Interviewer: How does a small helical protein hold on to a surface that mixes charged arginines and exposed backbone with a few greasy patches? That is the problem posed by this site on a TIGR04222 domain-containing membrane protein from Actinomadura.

The target sequence, possibly a single domain, is: MGEHGPYEIAFLTGGAVRVAQTALVALHEGRQVRVSRGTHRVQAVNREADDPVQAALLARVPGTGVLLGDLLRETAESEEVRAIADALKEAGLVRGGLRGALRPTRTGRAARDRAVEDVPADAPGRCAALGPDGVEDARLREILLTKDPKPLKLDQGRRRGHHDLESSNLSDTQYGP

The starting minibinder is: SEEEAFLRAVEDLIRLMEEYVNASEGEKEARKIRFFNKLNDYTDAVEGFPNADDDFKVFQALASIVDQL

The predicted pose of the binder on its target:
């Protein structure tokens, strides 16, 4: 087996969310996205994607932007990330997945351990192998390690009908380590 | 001053928020995008200031309000 790509390494070390983080780091390096330290929002600058996972991430960034934690979670749930997991299952690197989490096999753990011992030099590869702590850009590392801000609770006038713009669902979400 | 620049940014964002609220149905999305583009620019402009964390809280609040309108 040849060397594994960054998304395969990312999935083996940190699962679907790590794959999304790796794609975000690549897009940020290429200036396809802006990430705000102050608001924790992501905006698309250039919607050209180098691979299907980047395309899936960009497709989830509206013109108004989106909170980073929401973006990473939604990208991790995408078809394109599931395809990474499915390919690893086909290659014998993970198993399970009926309705439970995929787990690395012995071969998968060996690949994961090698990637952590011989960390790639590029920013997406470092994020894949080490997670956000491996990101050398201190500003981006800080952003990835910070949770989304809690939305304001605007529950006066909750009797306006059955619109679905409620902020309370975001307060209990876990995003990072 | 940095404080004056921040207050002008907040004033401008409130005006843009009012424009979004009052926009016709066909213009709402464009006005919302305009608000968030300016929000991002103002947030980046204050990032290096000594009071940036306090300013960020105000910008986060404005973003949250517009997302819920």
């Amino acid at each position: 087996m040849g060397e594994h790509g960054p998304y395969e390494i990312a999935f083996l070390t940190g699962g679907a969310v790590r794959v999304a983080q790796t794609a975000l780091v690549a897009l940020h390096e290429g200036r396809q996205v802006r990430v705000s330290r102050g608001t924790h929002r992501v905006q698309a600058v250039n919607r050209e994607a180098d691979d299907p996972v980047q395309a899936a991430l960009l497709a989830r960034v509206p013109g108004t932007g989106v909170l980073l934690g929401d973006l990473l979670r939604e990208t991790a749930e995408s078809e394109e990330v599931r395809a990474i997991a499915d390919a690893l299952k086909e290659a014998g690197l993970v198993r399970g997945g009926l309705r439970g989490a995929l787990r690395p096999t012995r071969t998968g753990r060996a690949a994961r351990d090698r990637a952590v011992e011989d960390v790639p030099a590029d920013a997406p590869g470092r994020c894949a192998a080490l997670g956000p702590d491996g990101v050398e850009d201190a500003r981006l590392r800080e952003i990835l390690l910070t949770k989304d801000p809690k939305p304001l609770k605007l529950d006066q006038g909750r009797r306006r009908g059955h619109h679905d713009l409620e902020s309370s669902n975001l307060s209990d979400t876990q995003y990072g380590p | 001053s940095e404080e004056e620049a921040f207050l002008r940014a907040v004033e401008d964002l409130i005006r843009l928020m009012e424009e979004y609220v009052n926009a016709s149905e066909g213009e709402k999305e464009a006005r919302k995008i305009r608000f968030f583009n300016k929000l991002n620019d103002y947030t980046d402009a204050v990032e290096g200031f000594p009071n940036a964390d306090d300013d960020f809280k105000v910008f986060q609040a404005l973003a949250s309000i517009v997302d819920q309108l």

Designer: Every structure and effect here is computed, by comparing predicted interfaces, and none is measured. The binder's second helix lies across the target's strand residues R34, R41 and Q43 and the loops around T39 and T64. Its third helix reaches the target loop carrying P149, L152 and L154. Each trial is compared with the parent, the best design up to that point.

Interviewer: The first trial is D55->Y, in the binder's third helix. What happens?

Designer: Predicted affinity rises, and Y55 joins the parent. Neither side chain keeps a lasting contact with the target, so the interface does not explain the gain.

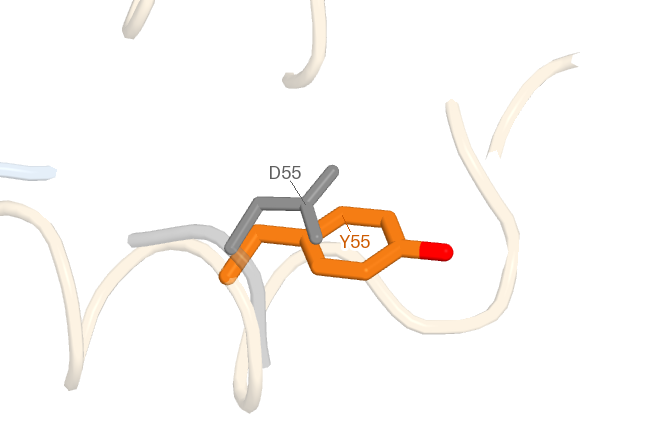
D55->Y, with no target residue near enough to draw; close-ups show the old side chain in gray, the new in orange and target residues in blue. These views use one predicted model apiece and draw its polar contacts as dashes; the discussion ignores those that don't recur across predictions.

Interviewer: What about F59->K, one turn along?

Designer: Predicted affinity falls sharply. F59 only grazes the target's T39, yet with lysine there the complex cannot be placed with confidence. The ring may support the binder's own packing, which a flexible, charged side chain would do poorly.

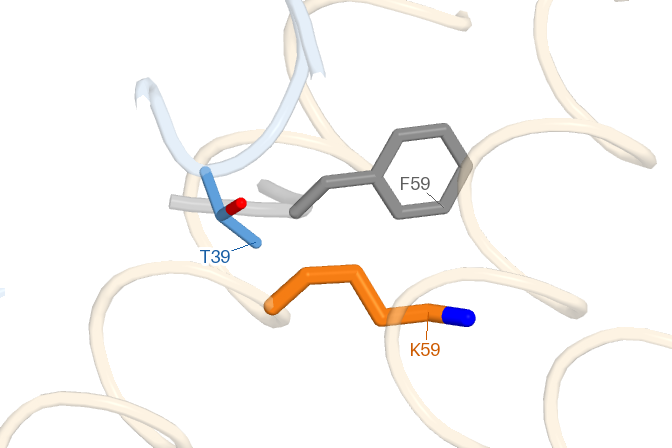
F59->K, with the target's T39.

Interviewer: And F36->Y, in the second helix?

Designer: It lowers predicted affinity. Both rings rest against the target's R41 and T64, so the contacts leave the difference unexplained. Possibly the added hydroxyl gives up water without finding a good partner.

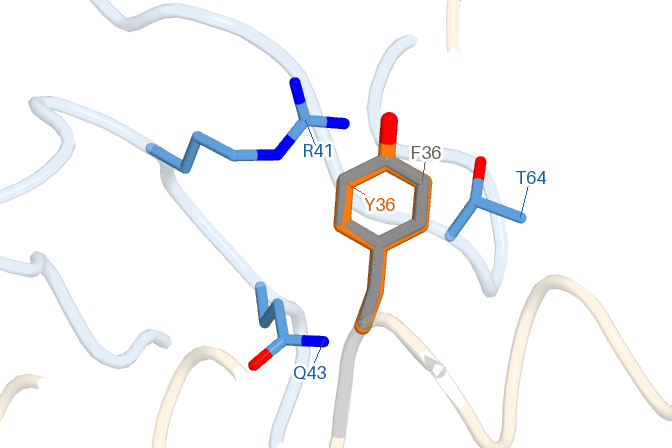
F36->Y, with the old binder overlaid on the new pose, near the target's R41, Q43 and T64.

Interviewer: How does N37->Y fare next door?

Designer: Predicted affinity holds about level, and the parent keeps N37. The asparagine hydrogen-bonds to the target's Q43, whereas tyrosine leans against that residue. One kind of contact seems to compensate for the other.

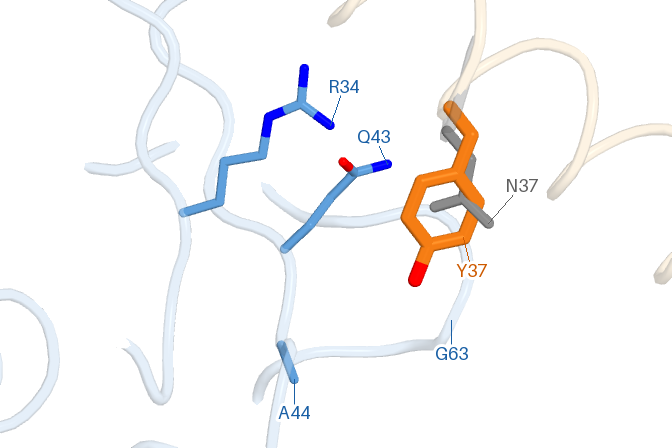
N37->Y, among the target's R34, Q43, A44 and G63.

Interviewer: Suppose V21->Y, N37->T and Q68->V come together?

Designer: Predicted affinity falls. Binder position 21, in the first helix, stays clear of the target. T37 loses the hydrogen bond to the target's Q43 and just brushes it and R34. V68 still meets the target's L154 but cannot make glutamine's hydrogen bond to the L152 backbone. Either loss could matter, and the trial cannot separate the substitutions.

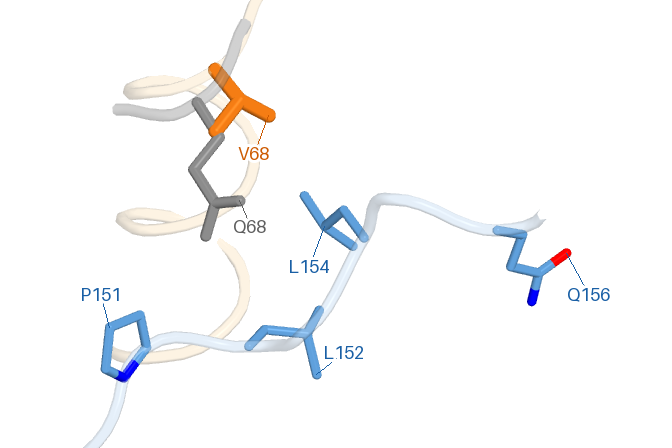
Q68->V, with the target's P151, L152, L154 and Q156.

Interviewer: What does E29->T do in the second helix?

Designer: There is a large fall in predicted affinity. E29 makes only a glancing contact with the target's T64, and threonine loses it, which hardly accounts for so much. Threonine's branching close to the backbone may unsettle the helix.

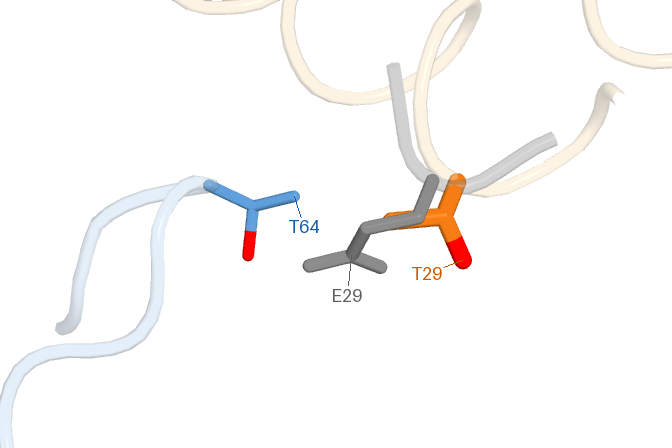
E29->T, with the target's T64.

Interviewer: How about V21->A, F36->Y and L69->A?

Designer: Predicted affinity drops steeply. Y36 keeps the target's R41 and T64, and binder positions 21 and 69 have no stable partner there before or after. However, the binder's I65 loses the target's L152. Tyrosine is already unfavorable alone, and the smaller alanines may also loosen the helical bundle.

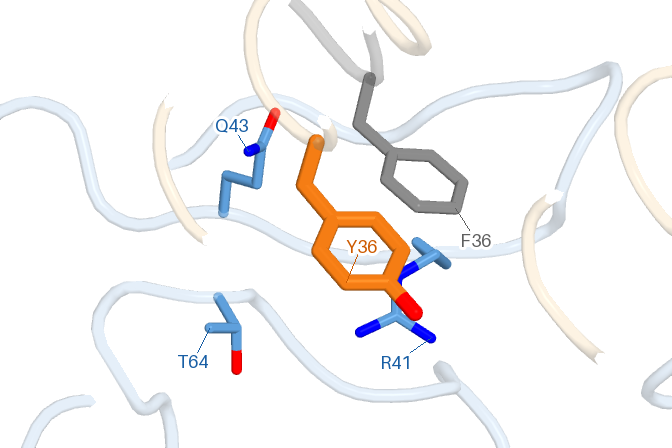
F36->Y, with the target's R41, Q43 and T64.

Interviewer: What comes of T43->I, in the binder's second helix?

Designer: Predicted affinity falls a long way. Threonine sits against the target's G38 and T39, while isoleucine retains only G38. The binder's N37 and N40 also lose contacts with the target's Q43, and D41 loses its salt bridge to R34. The extra bulk probably props the helix away from the strands.

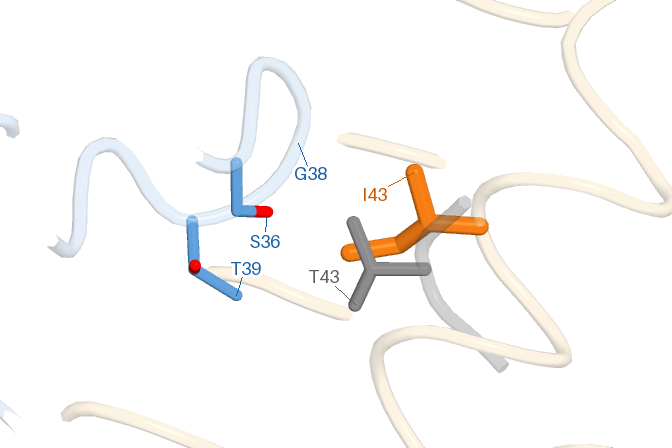
T43->I, with the target's S36, G38 and T39.

Interviewer: And E47->Q, further along that helix?

Designer: Down goes predicted affinity. E47 lies against the target's R37 and R139 and forms a salt bridge with R139, which the neutral glutamine scarcely reaches. The binder's D44 and D41 lose their bridges to R139 and R34, and N37 its bond to Q43. Since the shape changes so little, charge appears to anchor this end.

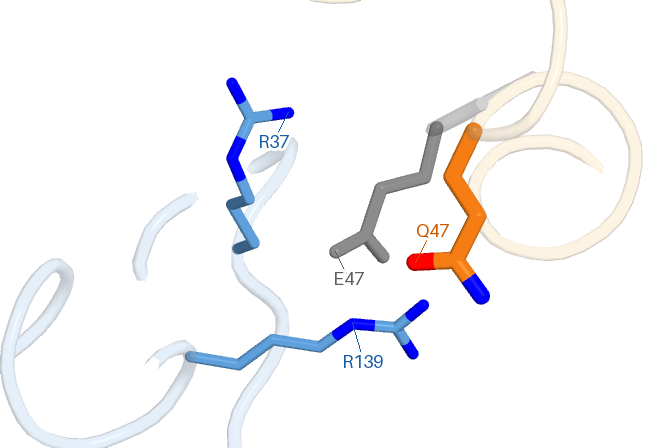
E47->Q, with the target's R37 and R139.

Interviewer: What about Q68->S, near the binder's C-terminus?

Designer: This reduces predicted affinity. Serine loses the hydrogen bond to the target's L152 backbone and only skims L154. It is polar, but apparently too short to do either of glutamine's jobs.

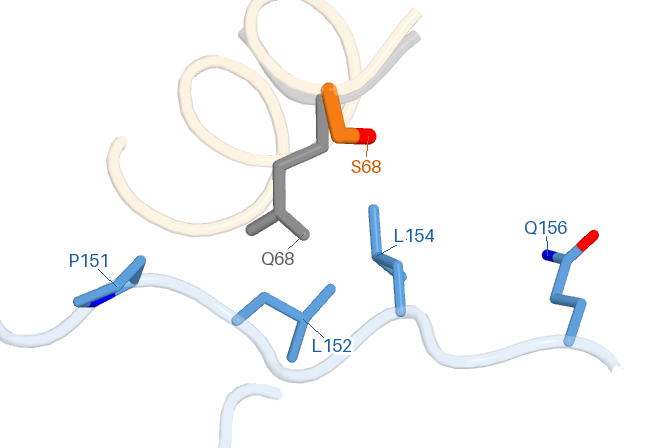
Q68->S, with the target's P151, L152, L154 and Q156.

Interviewer: Take K32->R, L39->V and F59->Y together. What is the result?

Designer: Predicted affinity falls heavily. The binder settles differently, with R32 hardly meeting the target's T64 and both V39 and Y59 away from T39. Its N40 gains a hydrogen bond to T39 but stops resting against Q43. These conservative swaps seem to disturb the fit, though none can be singled out.

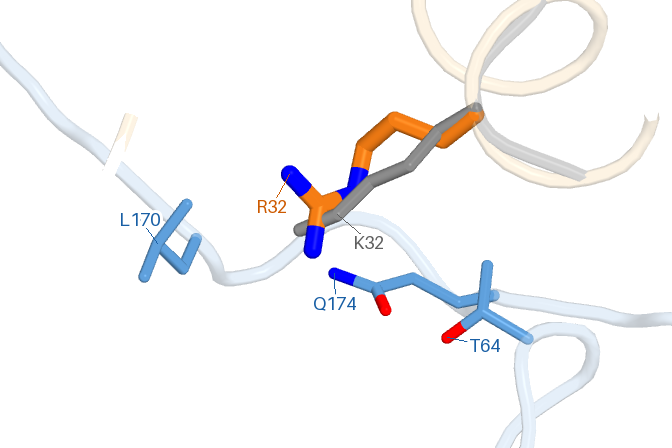
K32->R, with the old binder overlaid on the new pose, near the target's T64, L170 and Q174.

Interviewer: And N40->D, Y42->D and D67->E?

Designer: Predicted affinity rises, and all three are carried forward. D40 keeps the hydrogen bond and packing with the target's Q43 and adds a backbone hydrogen bond with R34. E67 preserves the salt bridge to the target's R41, while binder position 42 stays off the interface. More negative charge plausibly suits this arginine-rich surface, but the credit belongs to the set.

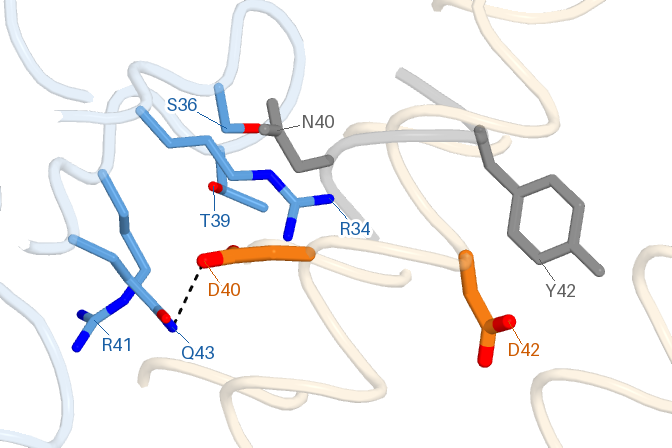
N40->D and Y42->D, with the target's R34, S36, T39, R41 and Q43.

Interviewer: How does that parent take Q68->Y?

Designer: Predicted affinity falls. The ring lies against the target's L154 and D155, but the hydrogen bond to the L152 backbone is gone. Valine and serine lack it too, which suggests that this bond is worth more than extra surface.

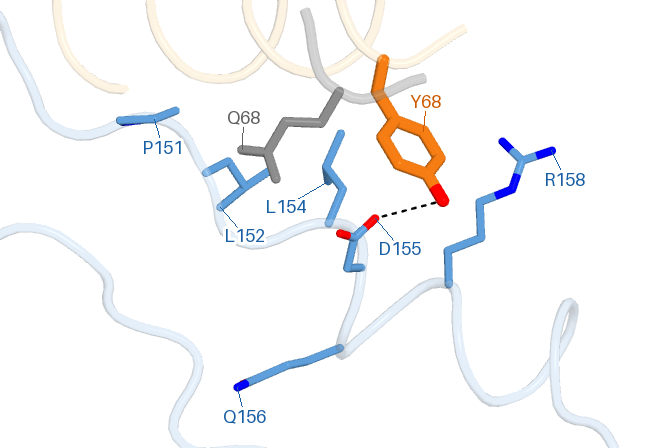
Q68->Y, with the target's L152, L154, D155 and nearby loop residues.

Interviewer: What about F36->Y, F59->Y and E67->Y at once?

Designer: The result is lower predicted affinity. Y36 keeps its partners and shows a backbone hydrogen bond with the target's Q43, and Y59 still grazes T39. But Y67 gives up the salt bridge to R41, the binder moves, and its L39 leaves the target's T39. The lost charge pair is a plausible cost, alongside the known penalty for Y36.

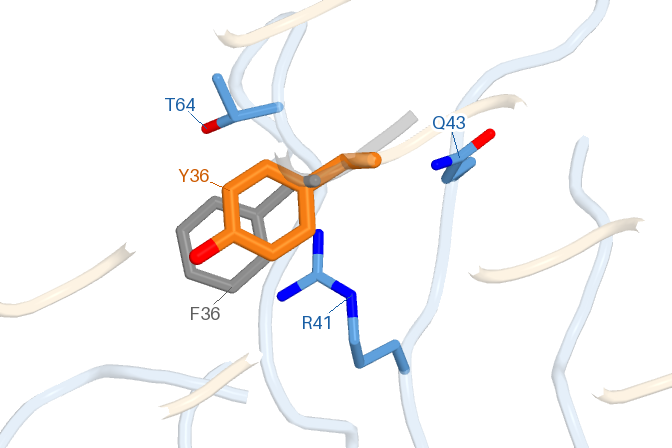
F36->Y, with the target's R41, Q43 and T64.

Interviewer: And F36->W, F59->N and Q60->W?

Designer: Predicted affinity falls markedly. W36 stays against the target's R41 and T64, while N59 loses T39. W60 trades a hydrogen bond to the target's G38 backbone for one to the K150 backbone, and touches L67, P149 and K150. The binder repositions, its D44 gaining the target's S36 and its F56 reaching Y175, but I65 leaves L152 and E67 loses its bridge to R41. The new contacts apparently fail to replace the old ones.

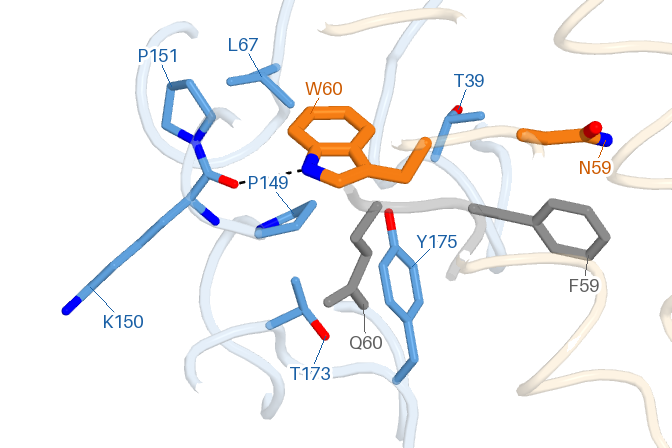
Q60->W and F59->N, with target residues including T39, L67, P149 and K150.

Interviewer: What happens with T43->A in the binder?

Designer: Predicted affinity rises, and A43 enters the parent. Alanine keeps the target's G38 and lets go of T39. The binder's D40 loses its backbone bond with R34 but now nestles against S36 and R41, and D44 gains a hydrogen bond to S36. Set beside isoleucine, this suggests that a small side chain lets the helix seat better, benefiting its neighbors.

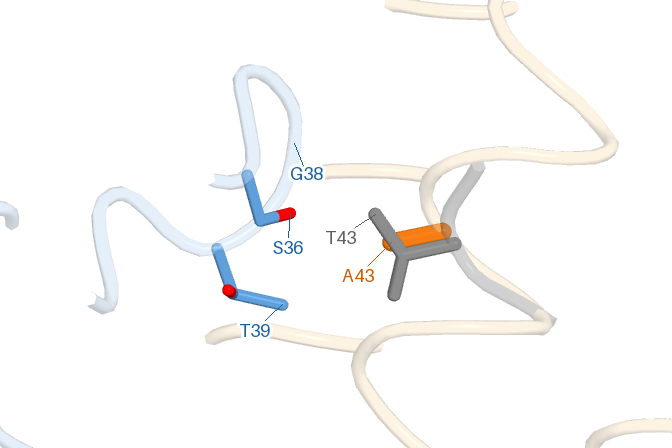
T43->A, with the target's S36, G38 and T39.

Interviewer: How do F36->W, L39->M and D40->E fare?

Designer: They bring predicted affinity down. W36 retains the target's R41 and T64 but lacks the parent's backbone bond with Q43, and M39 stays on T39. E40 gains a salt bridge to R41 and hydrogen bonds with S36 and R34, while losing its own bond to Q43. Meanwhile the binder's A43, D44 and I65 lose the target's G38, S36 and L152, respectively. The larger side chains may collectively crowd a close fit.

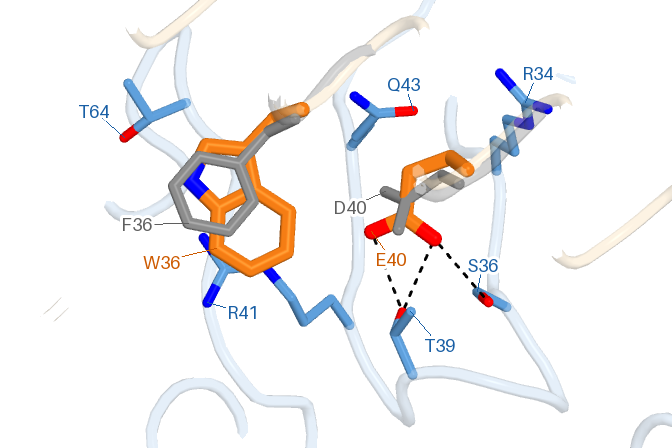
D40->E and F36->W, with the old binder overlaid on the new pose, near the target's R34, S36, T39, R41, Q43 and T64.

Interviewer: And D41->K, in the second helix?

Designer: Predicted affinity is essentially unchanged, so D41 stays. Lysine finds no partner, the salt bridges from binder positions 41 and 44 to the target's R34 disappear, and F36 loses its backbone bond with Q43. The contacts do not explain this tolerance, though exposed salt bridges often contribute little.

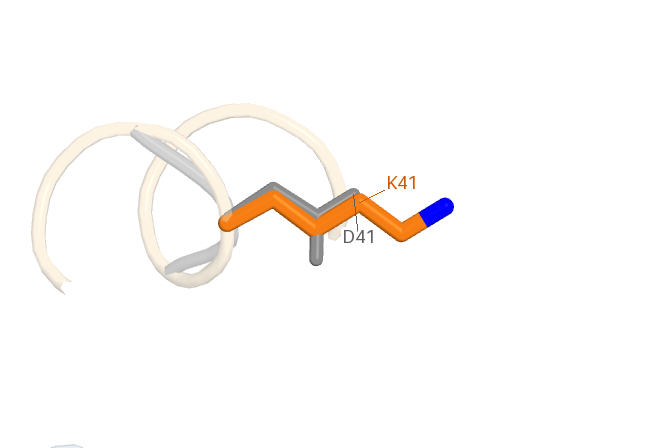
D41->K, with the old binder overlaid on the new pose and no target residue near enough to draw.

Interviewer: Which design comes out best overall?

Designer: The one carrying D55->Y, N40->D, Y42->D, D67->E and T43->A. Its predicted affinity is far above the start's, and its interface is modelled with confidence.

Its sequence is: SEEEAFLRAVEDLIRLMEEYVNASEGEKEARKIRFFNKLDDDADAVEGFPNADDYFKVFQALASIVEQL

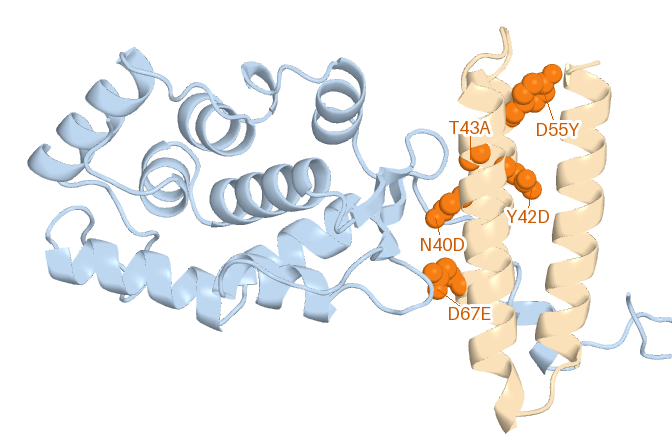
The final complex, with the target pale blue, the binder pale orange and side chains that differ from the start as orange spheres.

Interviewer: So what does this target want from a binder?

Designer: The predictions favor a close-seated second helix, with small A43 against the target's G38, F36 against R41 and T64, and L39 against T39. They favor an acid at binder position 47 facing R139, accompanied by D40, D44 and E67 along the arginine-rich surface, while positions 37 and 41 look more forgiving. On the third helix, the favored design has Q60 and Q68 bonding to exposed target backbone, and I65 against L152. E29, Y55 and F59 are also preferred, despite little or no contact.

The predictions argue against bulk at binder position 43, tyrosine at 36, a neutral amide at 47, and any replacement at 68 that loses the hydrogen bond to the target's L152 backbone.